Shaping a nanobody against a PilZ domain-containing protein

The starting design is a 116-residue nanobody that sits against several strands and a loop of its target, a PilZ domain-containing protein from Nitrospirota. All structures and binding effects here come from computation rather than measurement.

Target sequence: MVDKRQHIRVPFSGKARLSTQDDVPVDVTISNMSFGGLLFHTSHLFDLGKQVVINITGTHEDTSFREMVTGKIVAVHRGPVGNSFGIRFISYLTQEKSPCLYSWVDSHEGKPIPSFLRNSTGAV

Starting nanobody: EVQLQASGGGLVQAGGSLRLSCAASRSISELSEFGWYRQAPGKQRELVASIKIGFPPKYPDSVKGRFAISRDNAENTVYLQMNSLKPEDTAVYYCNTKDWDGESFWGQGTQVTVSS

Modelled complex:
Amino acid sequence: MVDKRQHIRVPFSGKARLSTQDDVPVDVTISNMSFGGLLFHTSHLFDLGKQVVINITGTHEDTSFREMVTGKIVAVHRGPVGNSFGIRFISYLTQEKSPCLYSWVDSHEGKPIPSFLRNSTGAV
Amino acid sequence: EVQLQASGGGLVQAGGSLRLSCAASRSISELSEFGWYRQAPGKQRELVASIKIGFPPKYPDSVKGRFAISRDNAENTVYLQMNSLKPEDTAVYYCNTKDWDGESFWGQGTQVTVSS
């Protein structure tokens, strides 16, 4: 947990399309993210270690955005109405590559997440 | 809507090389996948190369090691480099893209003819 504070998750309510090497894109819903990872929800199943690209859309400070992140699934939580997956990004968010996601995380730092799990998410 | 323009086909001797280009009407950085397909007379259209954003390219065994797909975001163009061409590679070549909603868009074909 040495760097957990650098990977603190903030609330994020957004939608996204997720792709893998072999499958068509699927809808997913993002509930929270940090500079190094995110948690998403879907009825689809994905295995630990799977690389994914997520095309994220949303609105930040009244501006619509579309930004992509690449990461690996590092946590899987199965449930009766859907599944949740923790993602570690292959590199941290930066203002250069992901300006709106970066600004979102930076501006929401310190806000609690509804289902915060201190050690179970795979945030980098 | 995405419009694709394939070019670069022609006549080439066996063992030669060609580079096909596929120019897109929309930024290729916003699209999830590109592919090159070919169709010889009397045959079904077949995939010869694909590339998803964020993943390595894929090739069938028939062209692996000889063909290479690449993207140039600055030129808004996807390429197919074809080396060590064989008469069996003779076909009309089509480029294809998919958006993030899974909708496919096709370019017009470009003829590649490989003579012995």
């Amino acid at each position: 947990m040495v760097d957990k504070r650098q990977h603190i998750r903030v609330p994020f309510s957004g939608k996204a399309r997720l792709s893998t090497q072999d499958d068509v894109p699927v809808d997913v819903t993002i509930s929270n993210m940090s500079f190094g990872g995110l948690l998403f929800h879907t009825s689809h199943l994905f295995d630990l270690g799977k690389q994914v690209v997520i095309n994220i859309t949303g609105t930040h400070e009244d501006t619509s955005f579309r930004e992509m992140v690449t990461g690996k699934i590092v946590a899987v939580h199965r449930g009766p109405v859907g599944n949740s997956f923790g993602i570690r990004f292959i590199s941290y968010l930066t203002q250069e590559k992901s300006p709106c996601l970066y600004s979102w995380v930076d501006s929401h730092e310190g806000k609690p997440i509804p289902s915060f799990l201190r050690n179970s998410t795979g945030a980098v | 809507e995405v419009q694709l323009q394939a070019s670069g086909g022609g006549l080439v001797q066996a063992g030669g090389s060609l580079r096909l280009s596929c120019a897109a009407s929309r930024s290729i950085s916003e699209l999830s996948e590109f592919g090159w397909y070919r169709q010889a007379p009397g045959k079904q259209r077949e995939l010869v190369a694909s590339i998803k954003i964020g993943f390595p390219p894929k090739y069938p065994d028939s062209v692996k090691g000889r063909f290479a797909i690449s993207r140039d975001n600055a030129e808004n163009t996807v390429y197919l480099q074809m080396n060590s061409l064989k008469p069996e590679d003779t076909a009309v070549y089509y480029c294809n893209t998919k958006d993030w909603d899974g909708e496919s868009f096709w370019g017009q074909g470009t003829q590649v003819t490989v003579s012995s």

Residues are numbered sequentially along each chain, not by an antibody scheme. In the nanobody's CDR2, K52 hydrogen-bonds to the backbone of target T20, Q21 and D23, while K58 forms a salt bridge with target D22. Between them, I53 rests on target M68, the backbones of G54 and P56 hydrogen-bond to target Q51 and Q21 respectively, and F55 lies across target S19 to Q21 and Q51 to V53. In CDR3, W100 makes a backbone hydrogen bond to target R17 and covers target S19, P25, V53, N55 and M68. Every mutation is in the nanobody and is made on the best design so far.

1. E30Q neutralizes a residue that grazes target R66, and F55L shrinks the ring lying between target Q21 and V53. The variant ranks far worse, with no reliable placement on the target. Leucine may be unable to cover the ring's broad patch, though the two mutations cannot be separated.

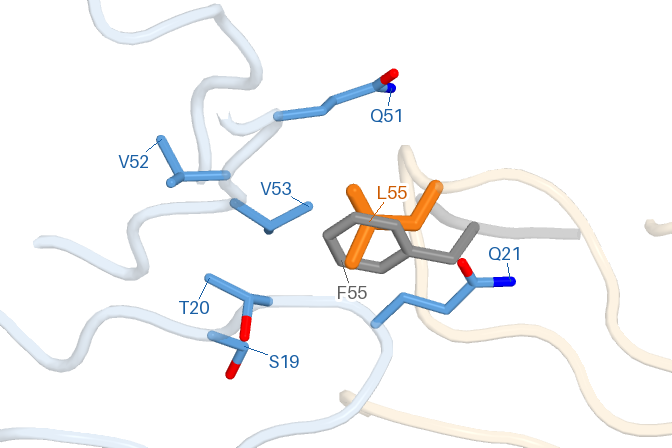
F55L beside target S19 to Q21 and Q51 to V53, with the old side chain gray, the new one orange and target residues blue. Dashes in these pictures mark polar contacts in a single prediction; the text counts only contacts that most of the models share.

2. S29D and D101R alter residues that only brush target M68 and R17, respectively. Predicted binding is much weaker, and the binding position becomes uncertain. An arginine at 101 could repel target R17, but the new charge at 29 may also contribute.

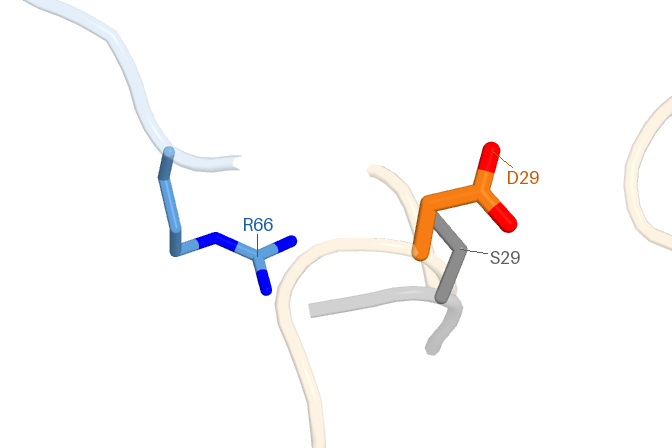
S29D with target R66.

3. G54V adds a branched side chain where the backbone bonds to target Q51, and D101Q removes a charge near target R17. This pair underperforms badly in silico and yields no dependable complex. Glycine allows backbone angles that valine resists, so CDR2 may be strained.

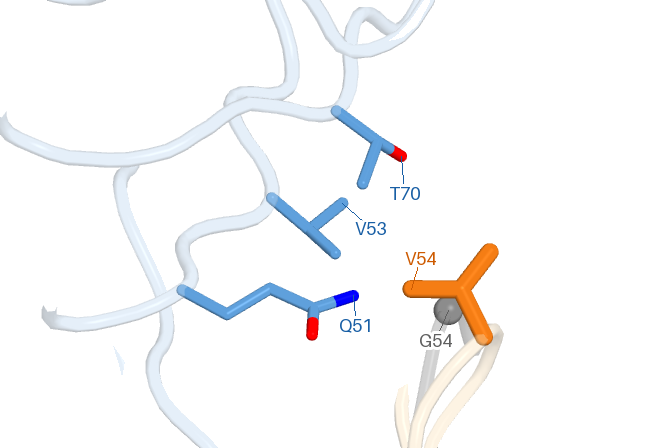
G54V with target Q51, V53 and T70.

4. S32G changes a residue with no lasting target contact, while G102S changes one that skims target R17. The result ranks far worse and cannot be placed with confidence. Such faint contacts do not explain the loss; moving glycines may alter loop shape.

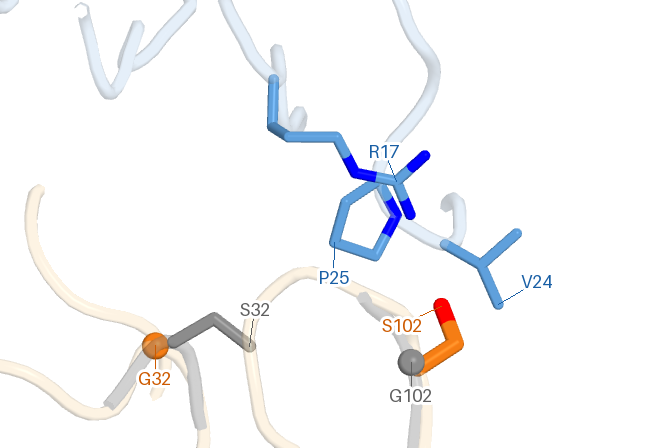
G102S and S32G, laid onto the earlier design's pose, with target R17, V24 and P25.

5. E30F and G102Y put rings at positions close to target R66 and R17. They come with G54D, at the backbone bond to target Q51, and F55W, which enlarges the ring against target Q21 and V53. Predicted binding is far weaker, with no clear docking arrangement. Crowding in CDR2 is plausible, but no single mutation can be blamed.

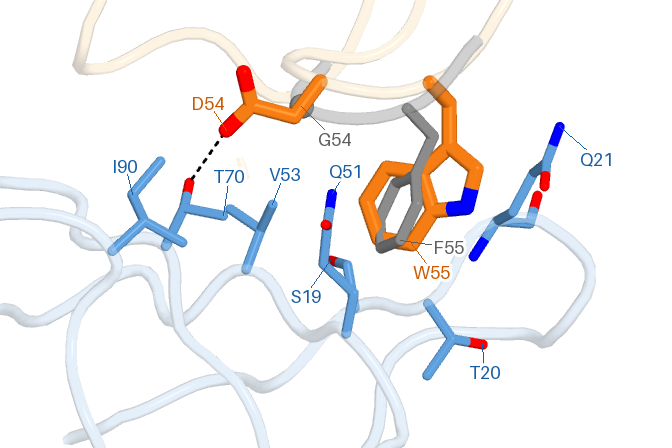
F55W and G54D with target S19 to Q21, Q51, V53, T70 and I90.

6. E30S and S32Y change CDR1 residues that have little or no target contact. F55D replaces the ring on the target's Q51 to V53 strand, and K58S removes the partner of target D22. The variant ranks far worse and finds no convincing fit. Giving up both nonpolar packing and a salt bridge probably costs too much.

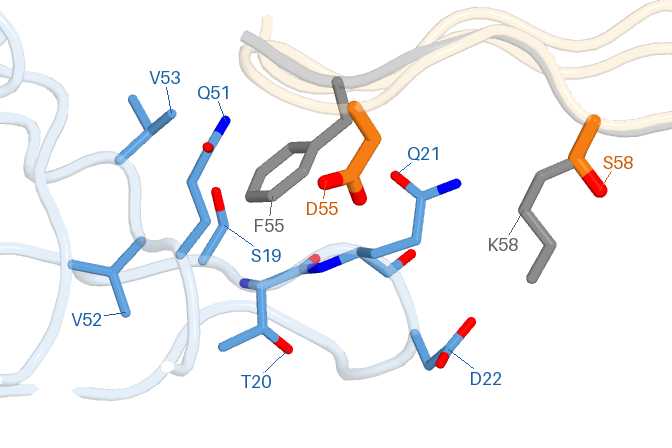
F55D and K58S, laid onto the earlier design's pose, with target S19 to D22 and Q51 to V53.

7. E30F and G102V add nonpolar bulk where the old residues graze target R66 and R17. S32N changes a residue without steady contact, and K58R swaps the base paired with target D22. Together they outperform the start in silico and become the best design so far. F30 now lies against target R66 and M68, V102 meets target V24, and N32 brushes target S19 and P25. R58 keeps the lysine's contacts, while D101 gains a salt bridge to target R17. Broader packing and this new charge pair probably help, though the credit is shared.

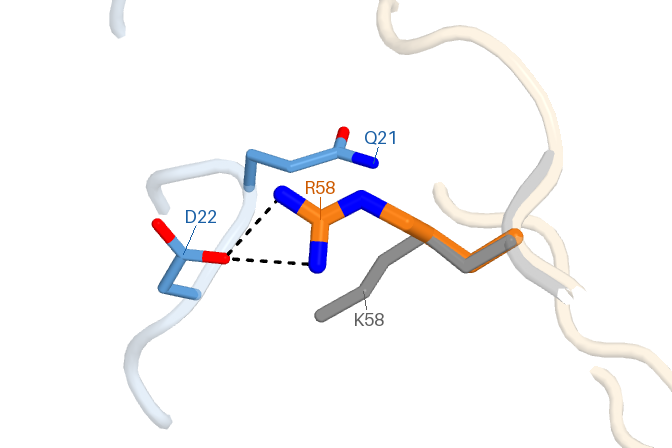
K58R with target Q21 and D22.

8. E33R and E103Q replace acidic residues, neither in steady contact with the target. The variant ranks better, so both are carried forward. The new side chains make no steady contact either, leaving the gain unexplained by the interface. Reduced negative charge might suit a site containing target D22 and D23.

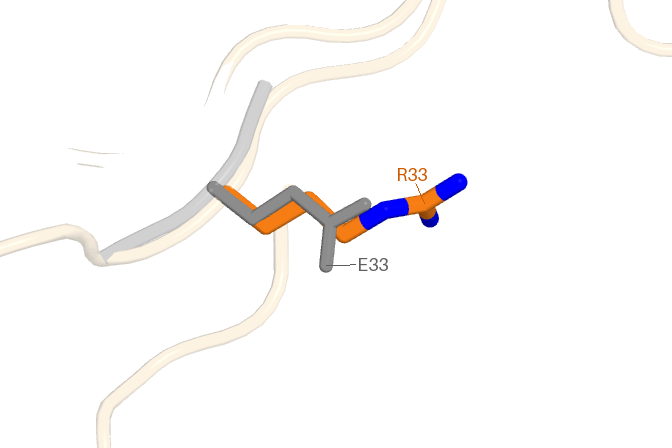
E33R, with no target residue close enough to be drawn.

9. K98E reverses a charge that has no steady target partner, and D101E lengthens the acid paired with target R17. Predicted binding is stronger, making this the best design so far. E98 still has no partner, but E101 keeps the salt bridge and also lies along target R17. Its extra methylene may give a more comfortable reach, although an indirect effect of K98E remains possible.

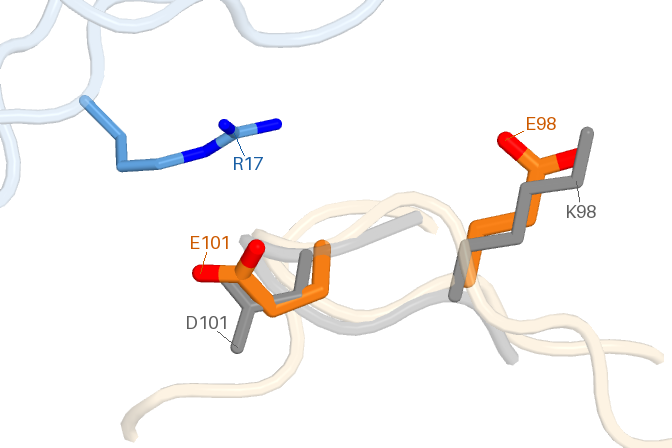
D101E and K98E with target R17.

10. F30Y adds a hydroxyl to the ring on target R66 and M68. In CDR2, G54Y enlarges the residue bonded to target Q51, F55I replaces the ring beside target V53, and R58S removes the salt bridge to target D22. The combination ranks far worse, with no trustworthy bound structure. Disturbing so much of CDR2 is the likely cause.

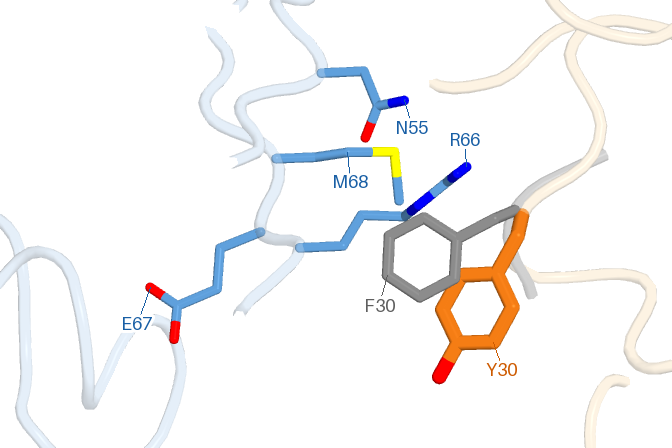
F30Y, laid onto the earlier design's pose, with target N55 and R66 to M68.

11. I53F enlarges the side chain on target M68, and G54R puts a long one where the backbone bonds to target Q51. Predicted binding is much weaker. Yet the old contacts survive, both new residues reach target V53, and N32 and K52 gain hydrogen bonds to target S19. These contacts do not account for the loss, which may reflect loop strain. More contact need not mean a better design.

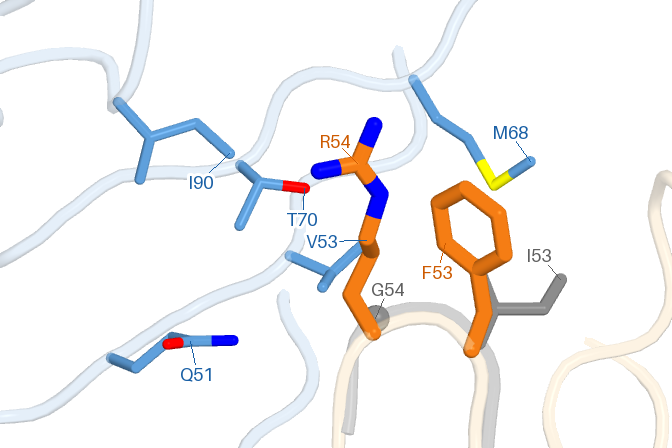
G54R and I53F with target Q51, V53, M68, T70 and I90.

12. In CDR1, S29N changes a residue grazing target M68, F30Y modifies the ring on target R66 and M68, and N32S shortens a residue near target S19 and P25. G54L accompanies them, at the bond to target Q51. The variant underperforms by a wide margin in silico. Y30 keeps target R66 but loses M68, and L54 touches target V53 but loses the backbone bond. Either loss could matter, as could the departure from glycine.

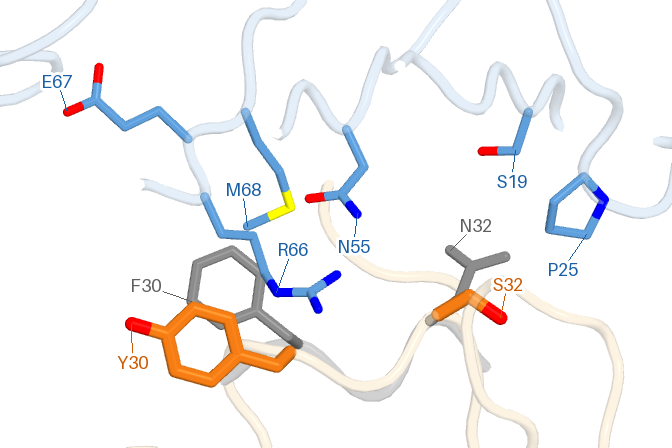
F30Y and N32S with target S19, P25, N55 and R66 to M68.

13. F30E exchanges the ring on target R66 and M68 for an acid, and E101G removes the side chain paired with target R17. The variant ranks worse. E30 and D99 form salt bridges to target R66, but position 30 loses target M68 and position 101 loses its bridge. V102 also shifts from target V24 and P25 to R17. The new charge pairs apparently cannot repay these losses.

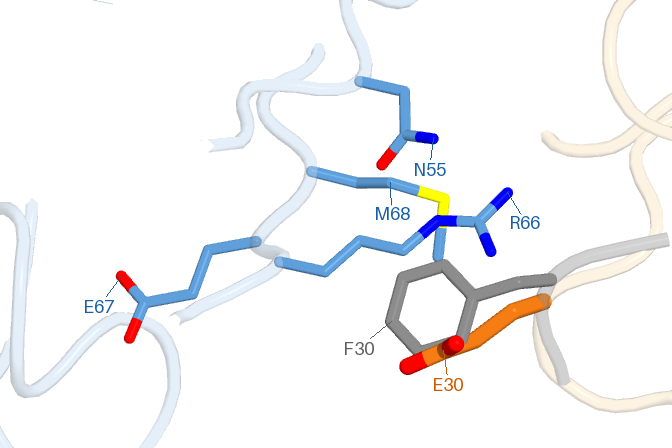
F30E with target N55 and R66 to M68.

14. S29L enlarges a residue that brushes target M68, and P56Y replaces the proline whose backbone bonds to target Q21. Predicted binding is essentially unchanged, and neither mutation is kept. L29 remains peripheral, Y56 preserves the bond, and N32 gains one to target S19. Position 56 probably tolerates this swap because its contact runs through the backbone.

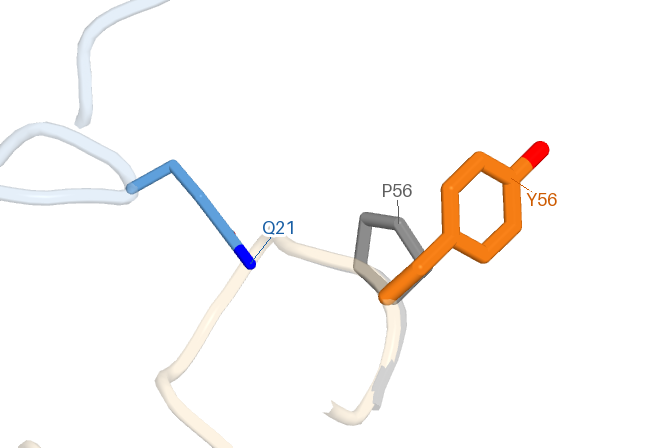
P56Y with target Q21.

15. F55Y adds a hydroxyl to the ring on target T20, Q21 and Q51 to V53, while P56R changes the neighbor bonded to target Q21. This variant ranks far worse. Y55 hydrogen-bonds to the backbone of target S19, Q21 and Q51 but leaves V52. R56 loses the backbone bond, and V102 loses target P25. Burying a hydroxyl may cost more than its bonds return, or arginine may displace the loop.

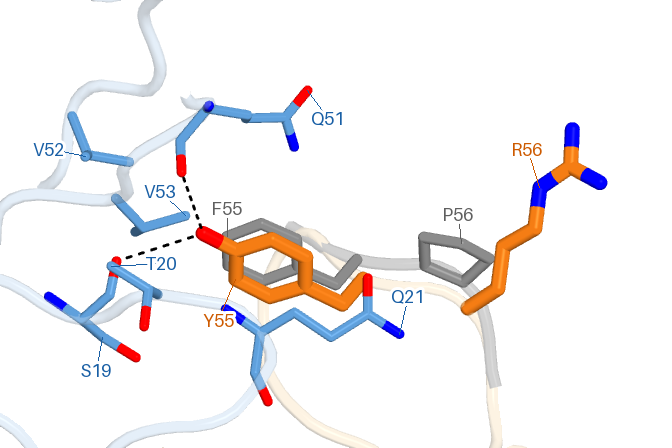
F55Y and P56R with target S19 to Q21 and Q51 to V53.

16. F30E takes the ring off target R66 and M68, and E101D shortens the acid bridging to target R17. Predicted binding is weaker. E30 has no lasting contact here, and D101 only grazes target R17. Aspartate could form that bridge in variant 7, so length alone is unlikely to explain the loss; the missing ring may matter too.

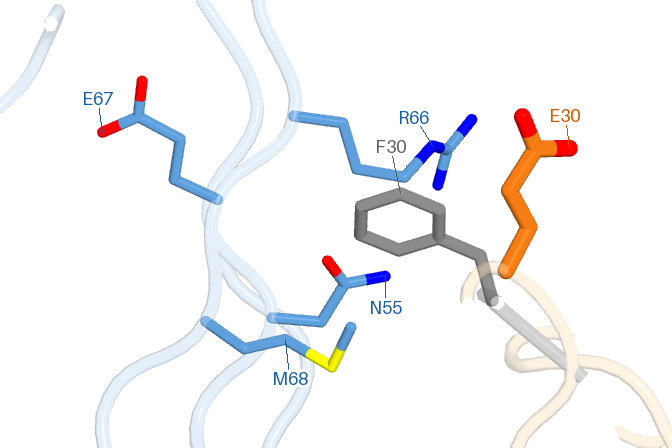
F30E with target N55, R66, E67 and M68.

17. K52S shortens the side chain bonded to the backbone of target T20, Q21 and D23, and F55L removes the ring between target Q21 and V53. The pair underperforms severely in silico, leaving the placement unresolved. Serine probably cannot span the target loop, and leucine offers less packing surface.

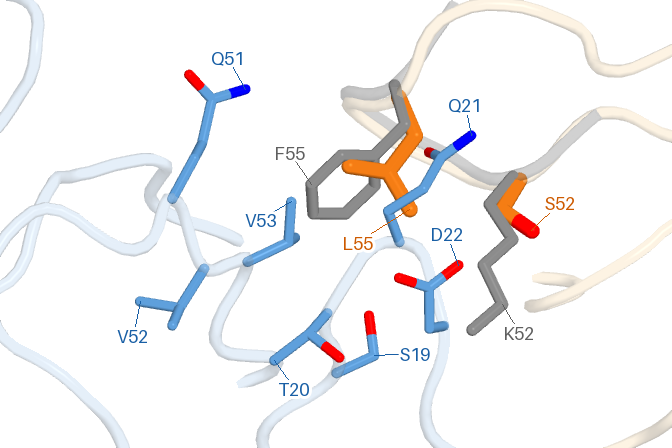
F55L and K52S, laid onto the earlier design's pose, with target S19 to D22 and Q51 to V53.

18. F30N and F55Y change the rings on target M68 and V53, respectively. P56S alters the residue bonded to target Q21, and R58Y removes the charge facing target D22. The variant ranks far worse, and no credible complex emerges. Losses in packing and charge pairing probably add up.

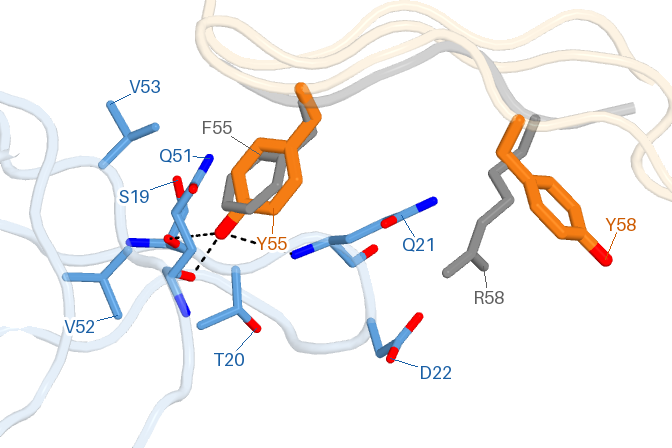
F55Y and R58Y with target S19 to D22 and Q51 to V53.

The overall best is variant 9, which carries E30F, S32N, E33R, K58R, K98E, D101E, G102V and E103Q. It ranks far better than the start, and its interface is predicted with confidence.

Final nanobody: EVQLQASGGGLVQAGGSLRLSCAASRSISFLNRFGWYRQAPGKQRELVASIKIGFPPRYPDSVKGRFAISRDNAENTVYLQMNSLKPEDTAVYYCNTEDWEVQSFWGQGTQVTVSS

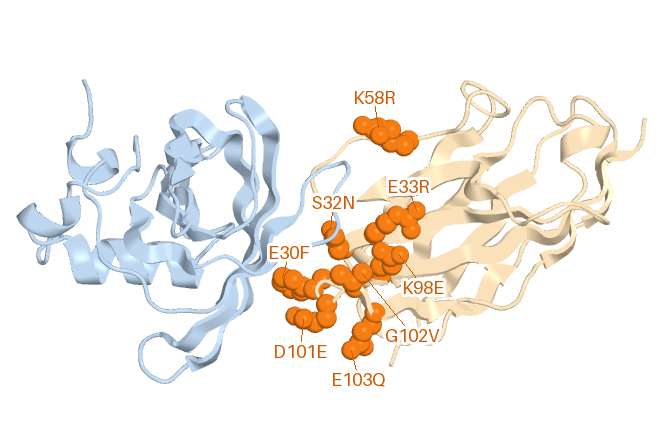
The final complex, with the target pale blue, the nanobody pale orange and side chains that differ from the start as orange spheres.

The predictions favor a binder that keeps its CDR2 core: K52 to bond with the target loop's backbone, I53 against target M68, glycine at 54, phenylalanine at 55 and a basic residue at 58 facing target D22. Position 56 looks more flexible, provided its backbone bond to target Q21 survives. W100 makes broad contact throughout the best design's site, although it is never varied. Around this core, the predictions favor phenylalanine at 30 over target R66 and M68, glutamate at 101 against target R17, and a small nonpolar residue such as V102 on target V24 and P25.

They disfavor any tested side chain at 54, any tested replacement of F55, loss of the acid at 101, and trading the ring at 30 for a charge. Because mutations always come in groups, these preferences are inferred from patterns, and none is established for a position alone.